# What does this deoxynucleoside kinase domain want from a minibinder?

The feature that stands out at this site is a tryptophan on a target helix, a broad aromatic surface with a lysine close by on the same helix. Around it lie a strand region rich in hydrophobic residues and loops that carry acidic side chains. The target is a deoxynucleoside kinase domain-containing protein from Lactuca, and the sequence shown may be only one domain of it. The binder is a 70-residue helical minibinder.

Every structure and every outcome below was computed; nothing was measured in a lab.

Target sequence: MDENQVFPKVDVHYNGTFVPNPLVYFALEVLQLNEDANEFVFFDFIKYVEKLIDFRCKHVYFYIPEARLSERLQTLQNKCDYSEFLEVANAYRHVDVYIDHDNEPIFEWIQKEQPNNE

Starting binder sequence: SLEEIGRLYFELRRRFPGLEKEARKSLREARRFPGDPELRREIYRRIDETKDPEGRRLFRETIELAYAEQ

In silico complex, binder last:
């Protein structure tokens, strides 16, 4: 499978769009990063990705490897988010990152399936 | 199927880039609010007002499939 995976695999999905019900990302392009995400701070990571894909990373998300995207998609917008992203990446050895190029964030789509404290 | 919706949208974006934003907005609205008859009527009006016949056809096909995937 993986011969000698030293650091987590990060796949960046870009140049696509999110569509809801169910939440999916229609991906046009995927880029596997060649660098260890643990070696970056958040801002440098974003600059690195922006240079590679040649798009601005306005709204960024990551997915915890599970069946439902709408419950496992999380924002990647600040240093605190980046810390959680690294924890997931190191625990699962693979994480998907999604670059949303639309002006409207999808926050309400992520929260739609979350049960309230009932 | 969701894969077919994506393929149609991708083809529409590639061949008719001027329709991309309106088609994406309509696709997202159709999926968010499938039971809204006024919105559905508005979306079909956007399709009908599309001047290029082939662009209009792709736009319509994409939206029809988006509503059918209930």
């Amino acid at each position: 499978m993986d011969e000698n995976q030293v650091f987590p695999k990060v796949d960046v999905h870009y140049n696509g769009t999110f569509v809801p019900n169910p939440l999916v990302y229609f991906a046009l392009e995927v880029l596997q990063l060649n660098e260890d995400a643990n070696e970056f701070v958040f801002f440098d990571f974003i600059k690195y990705v922006e240079k590679l894909i040649d798009f601005r990373c306005k709204h960024v998300y990551f997915y915890i490897p599970e069946a439902r995207l709408s419950e496992r998609l999380q924002t990647l917008q600040n240093k605190c988010d980046y810390s959680e992203f690294l924890e997931v990446a190191n625990a699962y050895r693979h994480v998907d990152v999604y670059i949303d190029h639309d002006n409207e964030p999808i926050f309400e789509w992520i929260q739609k399936e979350q049960p309230n404290n009932e | 199927s969701l894969e077919e919706i994506g393929r149609l949208y991708f083809e529409l974006r590639r061949r008719f880039p001027g329709l991309e934003k309106e088609a994406r907005k309509s696709l997202r609205e159709a999926r968010r609010f499938p039971g809204d008859p006024e919105l559905r009527r508005e979306i079909y009006r956007r399709i009908d007002e599309t001047k290029d016949p082939e662009g209009r056809r792709l736009f319509r096909e994409t939206i029809e499939l988006a509503y059918a995937e209930q």

The tryptophan is W109 and the nearby lysine is K112. The acidic loop residues are D102 and E104, and the hydrophobic strand residues include V19, F26, A27 and L28. In the starting model, binder helix 1 placed L2 against P22, I5 against F26, Y9 against T17 and F10 against L28, while R13 hydrogen-bonded to N15. Helix 2 was rich in arginine: R24 and R28 formed salt bridges with D102, R31 gripped the P20–N21 loop, and R32 lay on W109. L27, also on helix 2, packed against V19.

Each mutant below was built on the baseline, meaning the best design up to that point.

## G6H and R28K

This mutant paired G6H on helix 1 with R28K on helix 2. It was favored by the calculation and became the new baseline. G6 had made only slight contact with the target's F26, whereas H6 packed against F26 and hydrogen-bonded to the backbone of A27. R28 had already bonded to T17 and D102. K28 kept both links, added a salt bridge with E104, and rested on T17, P20 and W109. A likely reason is that both new side chains brought polar bonds along with packing, but the pair was not separated.

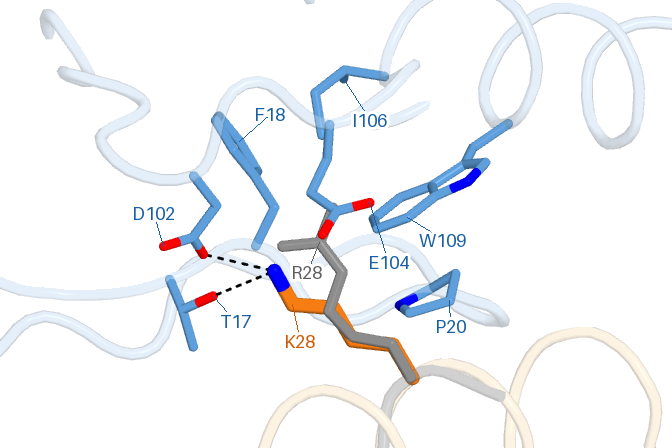
Close-up of R28K near target residues T17, D102, E104 and W109, with the old side chain in gray, the new one in orange and the target's residues in blue. Each close-up shows one of several predicted models, with close polar atoms joined by dashes; some don't hold up in repeat predictions, and the text doesn't count them.

## H6E and F10R

Here both substitutions fell on helix 1: H6E and F10R. The prediction put the mutant level with the baseline, which stayed as it was. E6 still packed against F26 but lost the hydrogen bond to the A27 backbone. F10 had packed on F26, A27 and L28, while R10 only grazed A27 and L28. Elsewhere, the binder's R13 picked up contact with L28, and K28 lost its contact with P20. The gain at R13 may have offset some of the losses, though the contacts do not settle it.

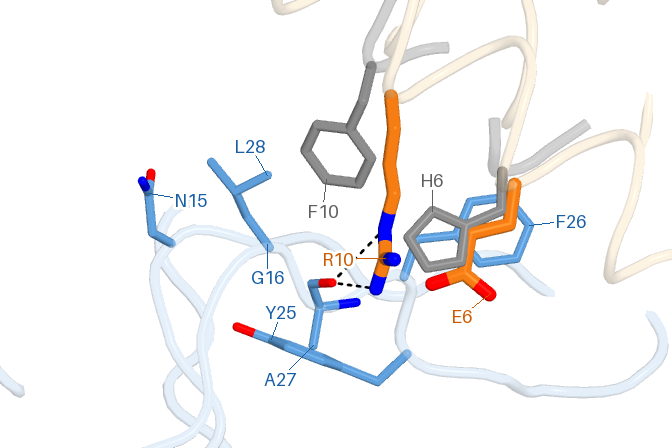
Close-up of F10R and H6E near target residues F26, A27 and L28.

## Y9R and R31Q

Y9R on helix 1 was combined with R31Q on helix 2. This mutant came out far behind in the prediction, and the baseline was kept. Y9 had packed on T17. R31 had rested on V19 and P20, its side chain hydrogen-bonding to the backbones of P20 and N21, while its own backbone bonded to N21. With both substitutions in place, the model found no placement it could trust. Glutamine is shorter than arginine and uncharged, so a weaker hold on the loop is one possible cause, but Y9R changed at the same time.

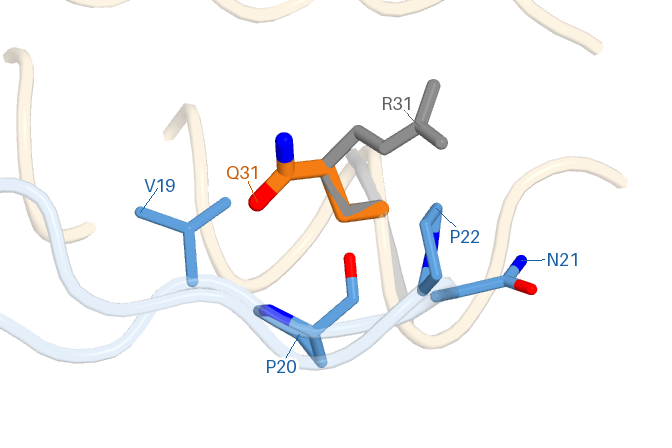
Close-up of R31Q near target residues V19, P20, N21 and P22, with the variant laid onto the earlier design's pose.

## R24L and R31T

Two helix 2 arginines were replaced, through R24L and R31T. The calculation strongly disfavored the mutant, so the baseline did not change. R24 had packed on T17 and formed a salt bridge with D102, and R31 had held the P20–N21 loop. Leucine cannot pair with an acid, and threonine is much smaller than arginine, so both anchors were probably weakened. The binder again had no reliable predicted position, and the two effects cannot be told apart.

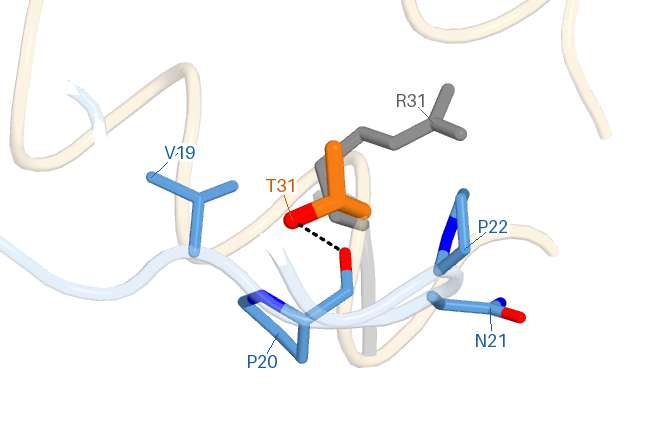
Close-up of R31T near target residues V19, P20, N21 and P22.

## K28L and R32W

This mutant carried K28L and R32W, both on helix 2. It came out far behind in the prediction and was not carried forward. K28 had been bonded to T17, D102 and E104. R32 had packed on P20 and W109, although its positive charge sat close to the target's K112. K28L removed a charge that faced two acids, which may explain much of the drop. R32W removed the like charge near K112, but its own effect stayed hidden because the complex was not modelled with confidence.

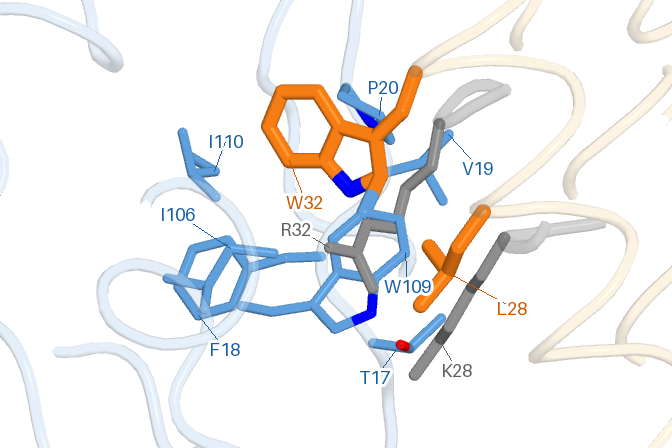
Close-up of K28L and R32W near target residues T17, P20 and W109.

## R24E and R32K

The substitutions were R24E and R32K, again on helix 2. The mutant was disfavored by the calculation by a wide margin, leaving the baseline in place. E24 still touched T17 and gained a hydrogen bond to it, but its negative charge now sat close to D102, where R24 had made a salt bridge. K32 stayed on W109 and lost P20, and the binder's K28 lost P20 as well. Repulsion between E24 and D102 is the plainest inference, with R32K as a possible contributor.

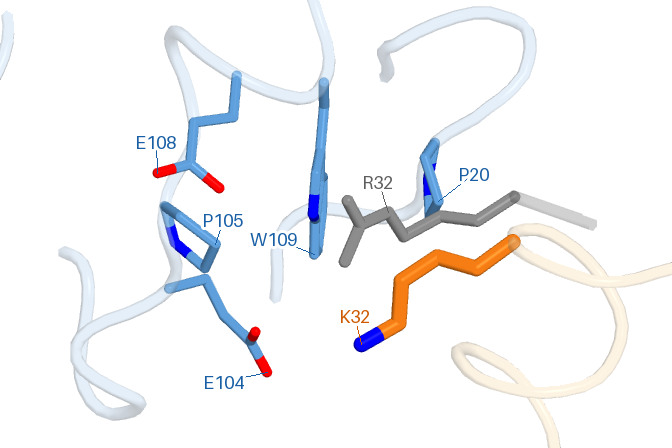
Close-up of R32K near target residues P20, E108 and W109.

## H6V and Y9S

Both substitutions, H6V and Y9S, were on helix 1. The mutant fell far behind in the prediction, and the baseline held. H6 had combined packing on F26 with a hydrogen bond to the A27 backbone, and Y9 had covered T17. Valine's side chain cannot hydrogen-bond, and serine is far smaller than tyrosine, so both polar and packing contacts were probably lost. No dependable pose came back to confirm this.

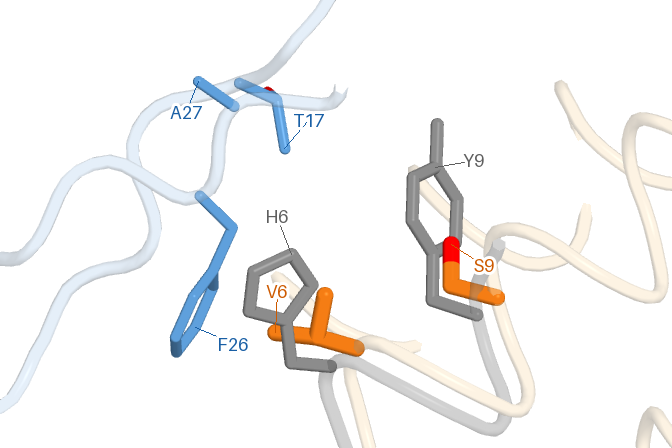
Close-up of H6V and Y9S near target residues T17, F26 and A27.

## R31Y and F33L

R31Y on helix 2 came with F33L in the loop that follows. The calculation disfavored this mutant heavily, and the baseline remained. F33 had made no steady contact with the target, so the contacts offer no direct reason for it to matter. R31 was the residue holding V19, P20 and N21. Tyrosine is aromatic but lacks arginine's charge, and it may not have replaced that hold. The predicted pose was too uncertain to show what Y31 did instead.

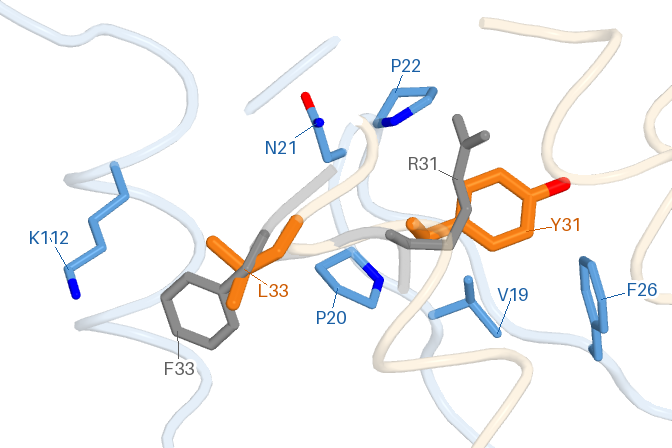
Close-up of R31Y and F33L near target residues V19, P20, N21 and K112.

## E20D and R32L

This mutant combined E20D and R32L on helix 2. It came out ahead in the prediction and became the new baseline. Neither E20 nor D20 steadily touched the target. L32 kept the packing on P20 and W109 that R32 had made, without placing a positive charge near K112. A hydrophobic side chain suits that surface, which probably helped, although E20D was not tested apart. The gain came despite small losses elsewhere: R24 no longer packed on T17, and R31 lost its bond to the P20 backbone.

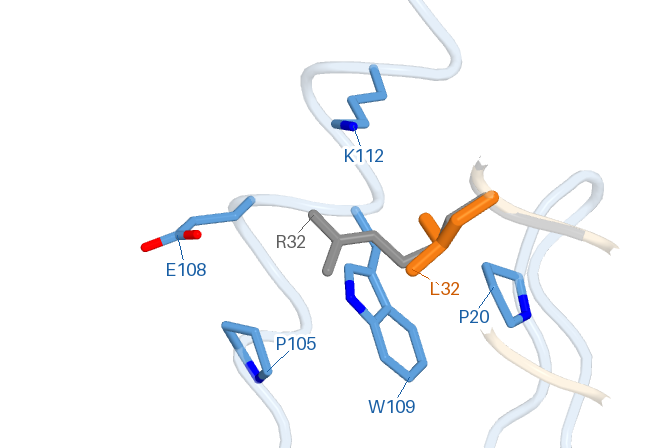
Close-up of R32L near target residues P20, W109 and K112.

## R13Q and R24E

R13Q on helix 1 was joined by R24E on helix 2. The mutant was far behind in the prediction, and the baseline was retained. R13 had hydrogen-bonded to N15, both to its side chain and to its backbone, while Q13 had no steady target contact. E24 again bonded to T17 but sat close to D102 with the same charge, in place of a salt bridge. Y9 gained contact with F26 as F10 lost it. The lost N15 bonds and the repulsion at D102 both fit the result, and neither can be singled out.

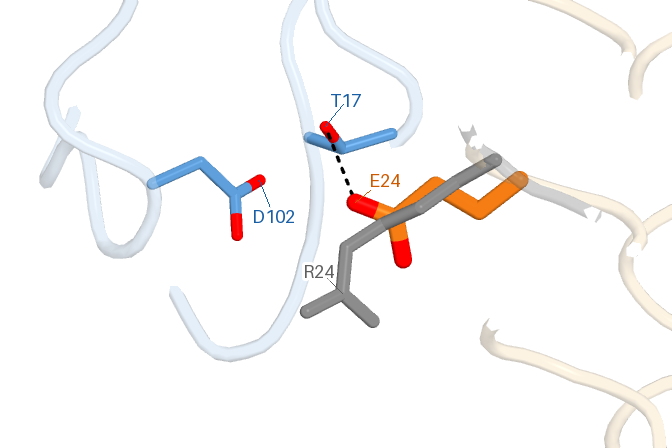
Close-up of R24E near target residues T17 and D102.

## L32I

L32I was a single substitution on helix 2. It came out behind in the prediction, so leucine stayed in the baseline. Isoleucine packed on P20 and W109 just as leucine had. The two side chains are equally hydrophobic in broad terms, and the contacts do not explain the drop.

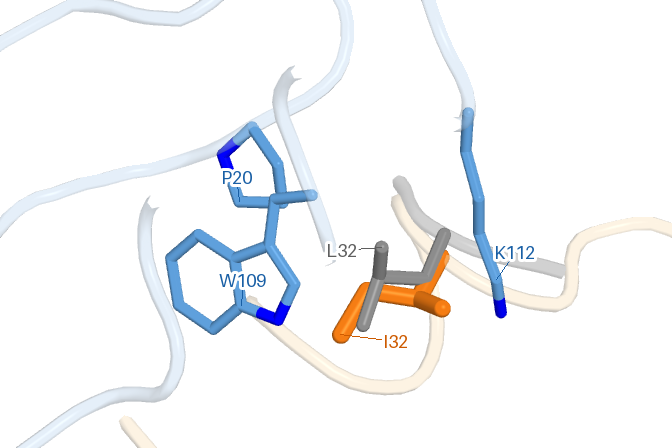
Close-up of L32I near target residues P20, W109 and K112.

## K28R and R31M

K28R and R31M both altered helix 2. The calculation disfavored the mutant by a large margin, and the baseline was unchanged. R28 kept its bonds to T17, D102 and E104 and even added one to the backbone of F18, though it no longer packed on T17. M31 stayed on P20, and its own backbone still bonded to N21, but the side-chain hydrogen bond to the N21 backbone was gone. Methionine's uncharged side chain is a poor substitute for that bond, so R31M is the likelier weak point, though this was not isolated.

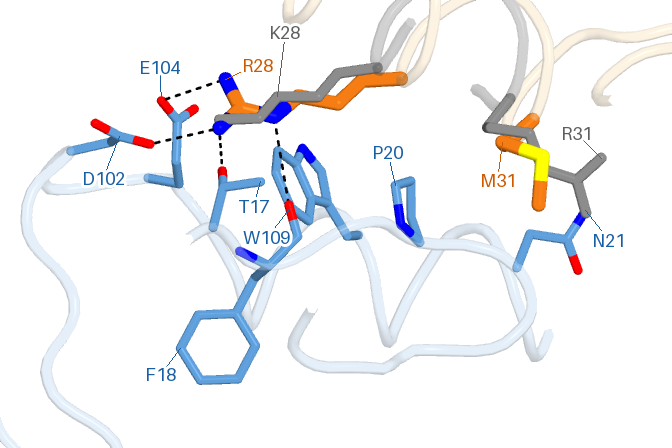
Close-up of K28R and R31M near target residues T17, P20, N21, D102 and E104.

## F10N

F10N was a single substitution on helix 1. It was favored by the calculation and became the new baseline. F10 had packed on F26, A27 and L28. N10 kept L28 and hydrogen-bonded to the backbone of A27. Around it, Y9 gained contact with F26, and R13 packed on N15 and L28. The smaller, polar asparagine probably left room for these neighbors while making a bond that phenylalanine's side chain could not.

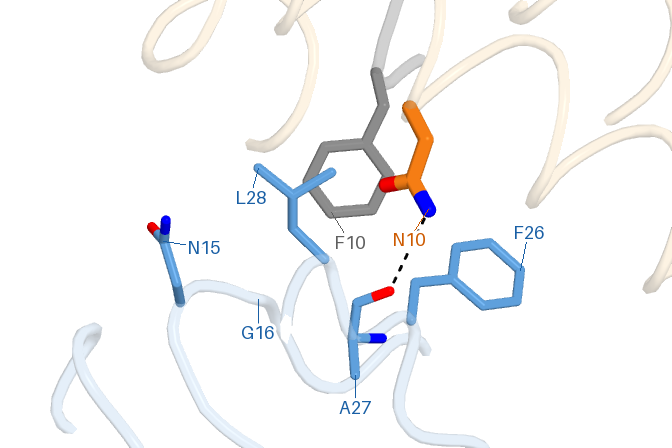
Close-up of F10N near target residues F26, A27 and L28.

## L2G and L27K

L2G on helix 1 was paired with L27K on helix 2. This mutant came out far behind in the prediction and was dropped. L2 had packed on P22, and L27 on V19 and F26. Glycine has no side chain to cover P22, and lysine would bring a charge to a hydrophobic patch. Either could have hurt, and the model gave no trustworthy pose to separate them.

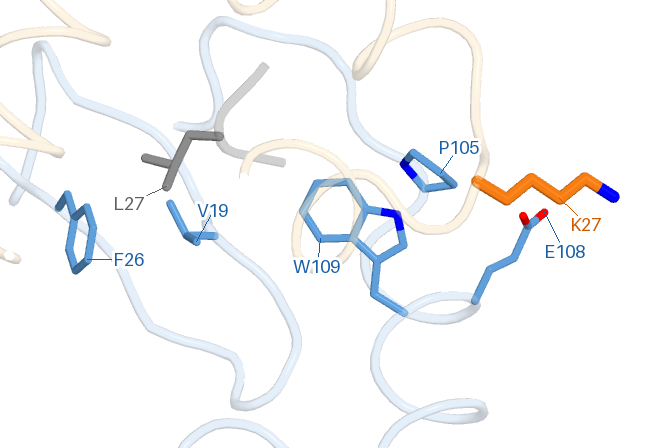
Close-up of L27K near target residues V19, F26 and W109, with the variant laid onto the earlier design's pose.

## L2P and H6F

Both substitutions, L2P and H6F, were on helix 1. The mutant was strongly disfavored by the calculation, and the baseline stood. P2 lost P22 and made only light contact with F26. F6 packed on F26 and A27, but the hydrogen bond from H6 to the A27 backbone was lost. N10 lost its bond to that backbone too, and R14 came away from L28. The added aromatic surface apparently did not make up for these losses.

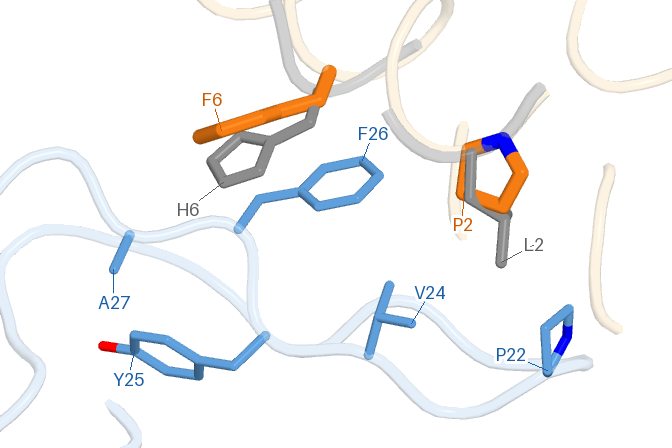
Close-up of H6F and L2P near target residues P22, F26 and A27.

## Y9L and K28R

Y9L on helix 1 was combined with K28R on helix 2. The mutant came out behind in the prediction, though not by the widest margins seen above, and the baseline was kept. L9 held F26 but lost T17. R28 kept its bonds to T17, D102 and E104 while losing its packing on T17. R13 also lost its packing on N15 and L28, and R24 no longer packed on D102. Leucine is smaller than tyrosine and not aromatic, which may account for the lost T17 contact.

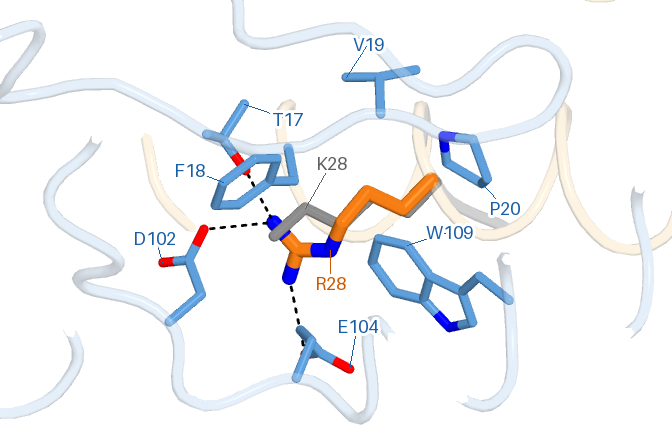
Close-up of K28R near target residues T17, D102, E104 and W109.

## The best design overall

The overall best was the F10N mutant, which also carried G6H, E20D, R28K and R32L. It came out far ahead of the starting design in the prediction, with a confidently modelled interface.

Final binder sequence: SLEEIHRLYNELRRRFPGLDKEARKSLKEARLFPGDPELRREIYRRIDETKDPEGRRLFRETIELAYAEQ

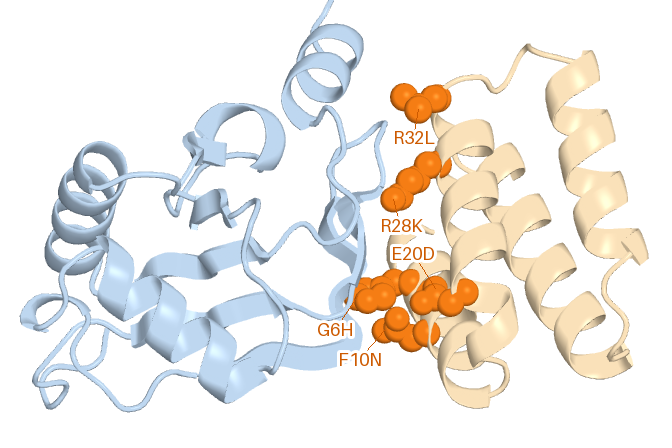
The whole final complex, with the target in pale blue, the binder in pale orange and the side chains that differ from the start shown as orange spheres.

## What this target wants from a binder

On helix 1, the predictions favor hydrophobic cover and modest polar groups side by side. L2 covered P22, and both mutants that replaced it fell far behind, each with a second substitution. At position 6, histidine packed on F26 and bonded to A27; glutamate was roughly neutral alongside F10R, while valine and phenylalanine appeared only in poorly ranked pairs. Tyrosine remained the best-supported choice at position 9. Asparagine at position 10 has the clearest support, because it was tested alone. R13 is worth keeping for N15.

On helix 2, positive charge is expected to pay off where it faces acid: R24 toward D102, and K28 toward D102 and E104. Glutamate at 24 was present in two heavily disfavored mutants, and leucine at 28 in another. Arginine at 28 kept the salt bridges, yet the predictions never favored it over lysine, always with another change present. R31 looks hard to replace at the P20–N21 loop, since glutamine, threonine, tyrosine and methionine all came with large drops, though never alone. L27 suits the hydrophobic patch of V19 and F26.

Position 32, over P20 and W109 and near K112, calls for a hydrophobic side chain, not a positive one. Leucine was favored there, and isoleucine, tested alone, was not as good. The things to avoid are acid near D102, a needless positive charge near K112, and the loss of side chains that hold the P20–N21 loop.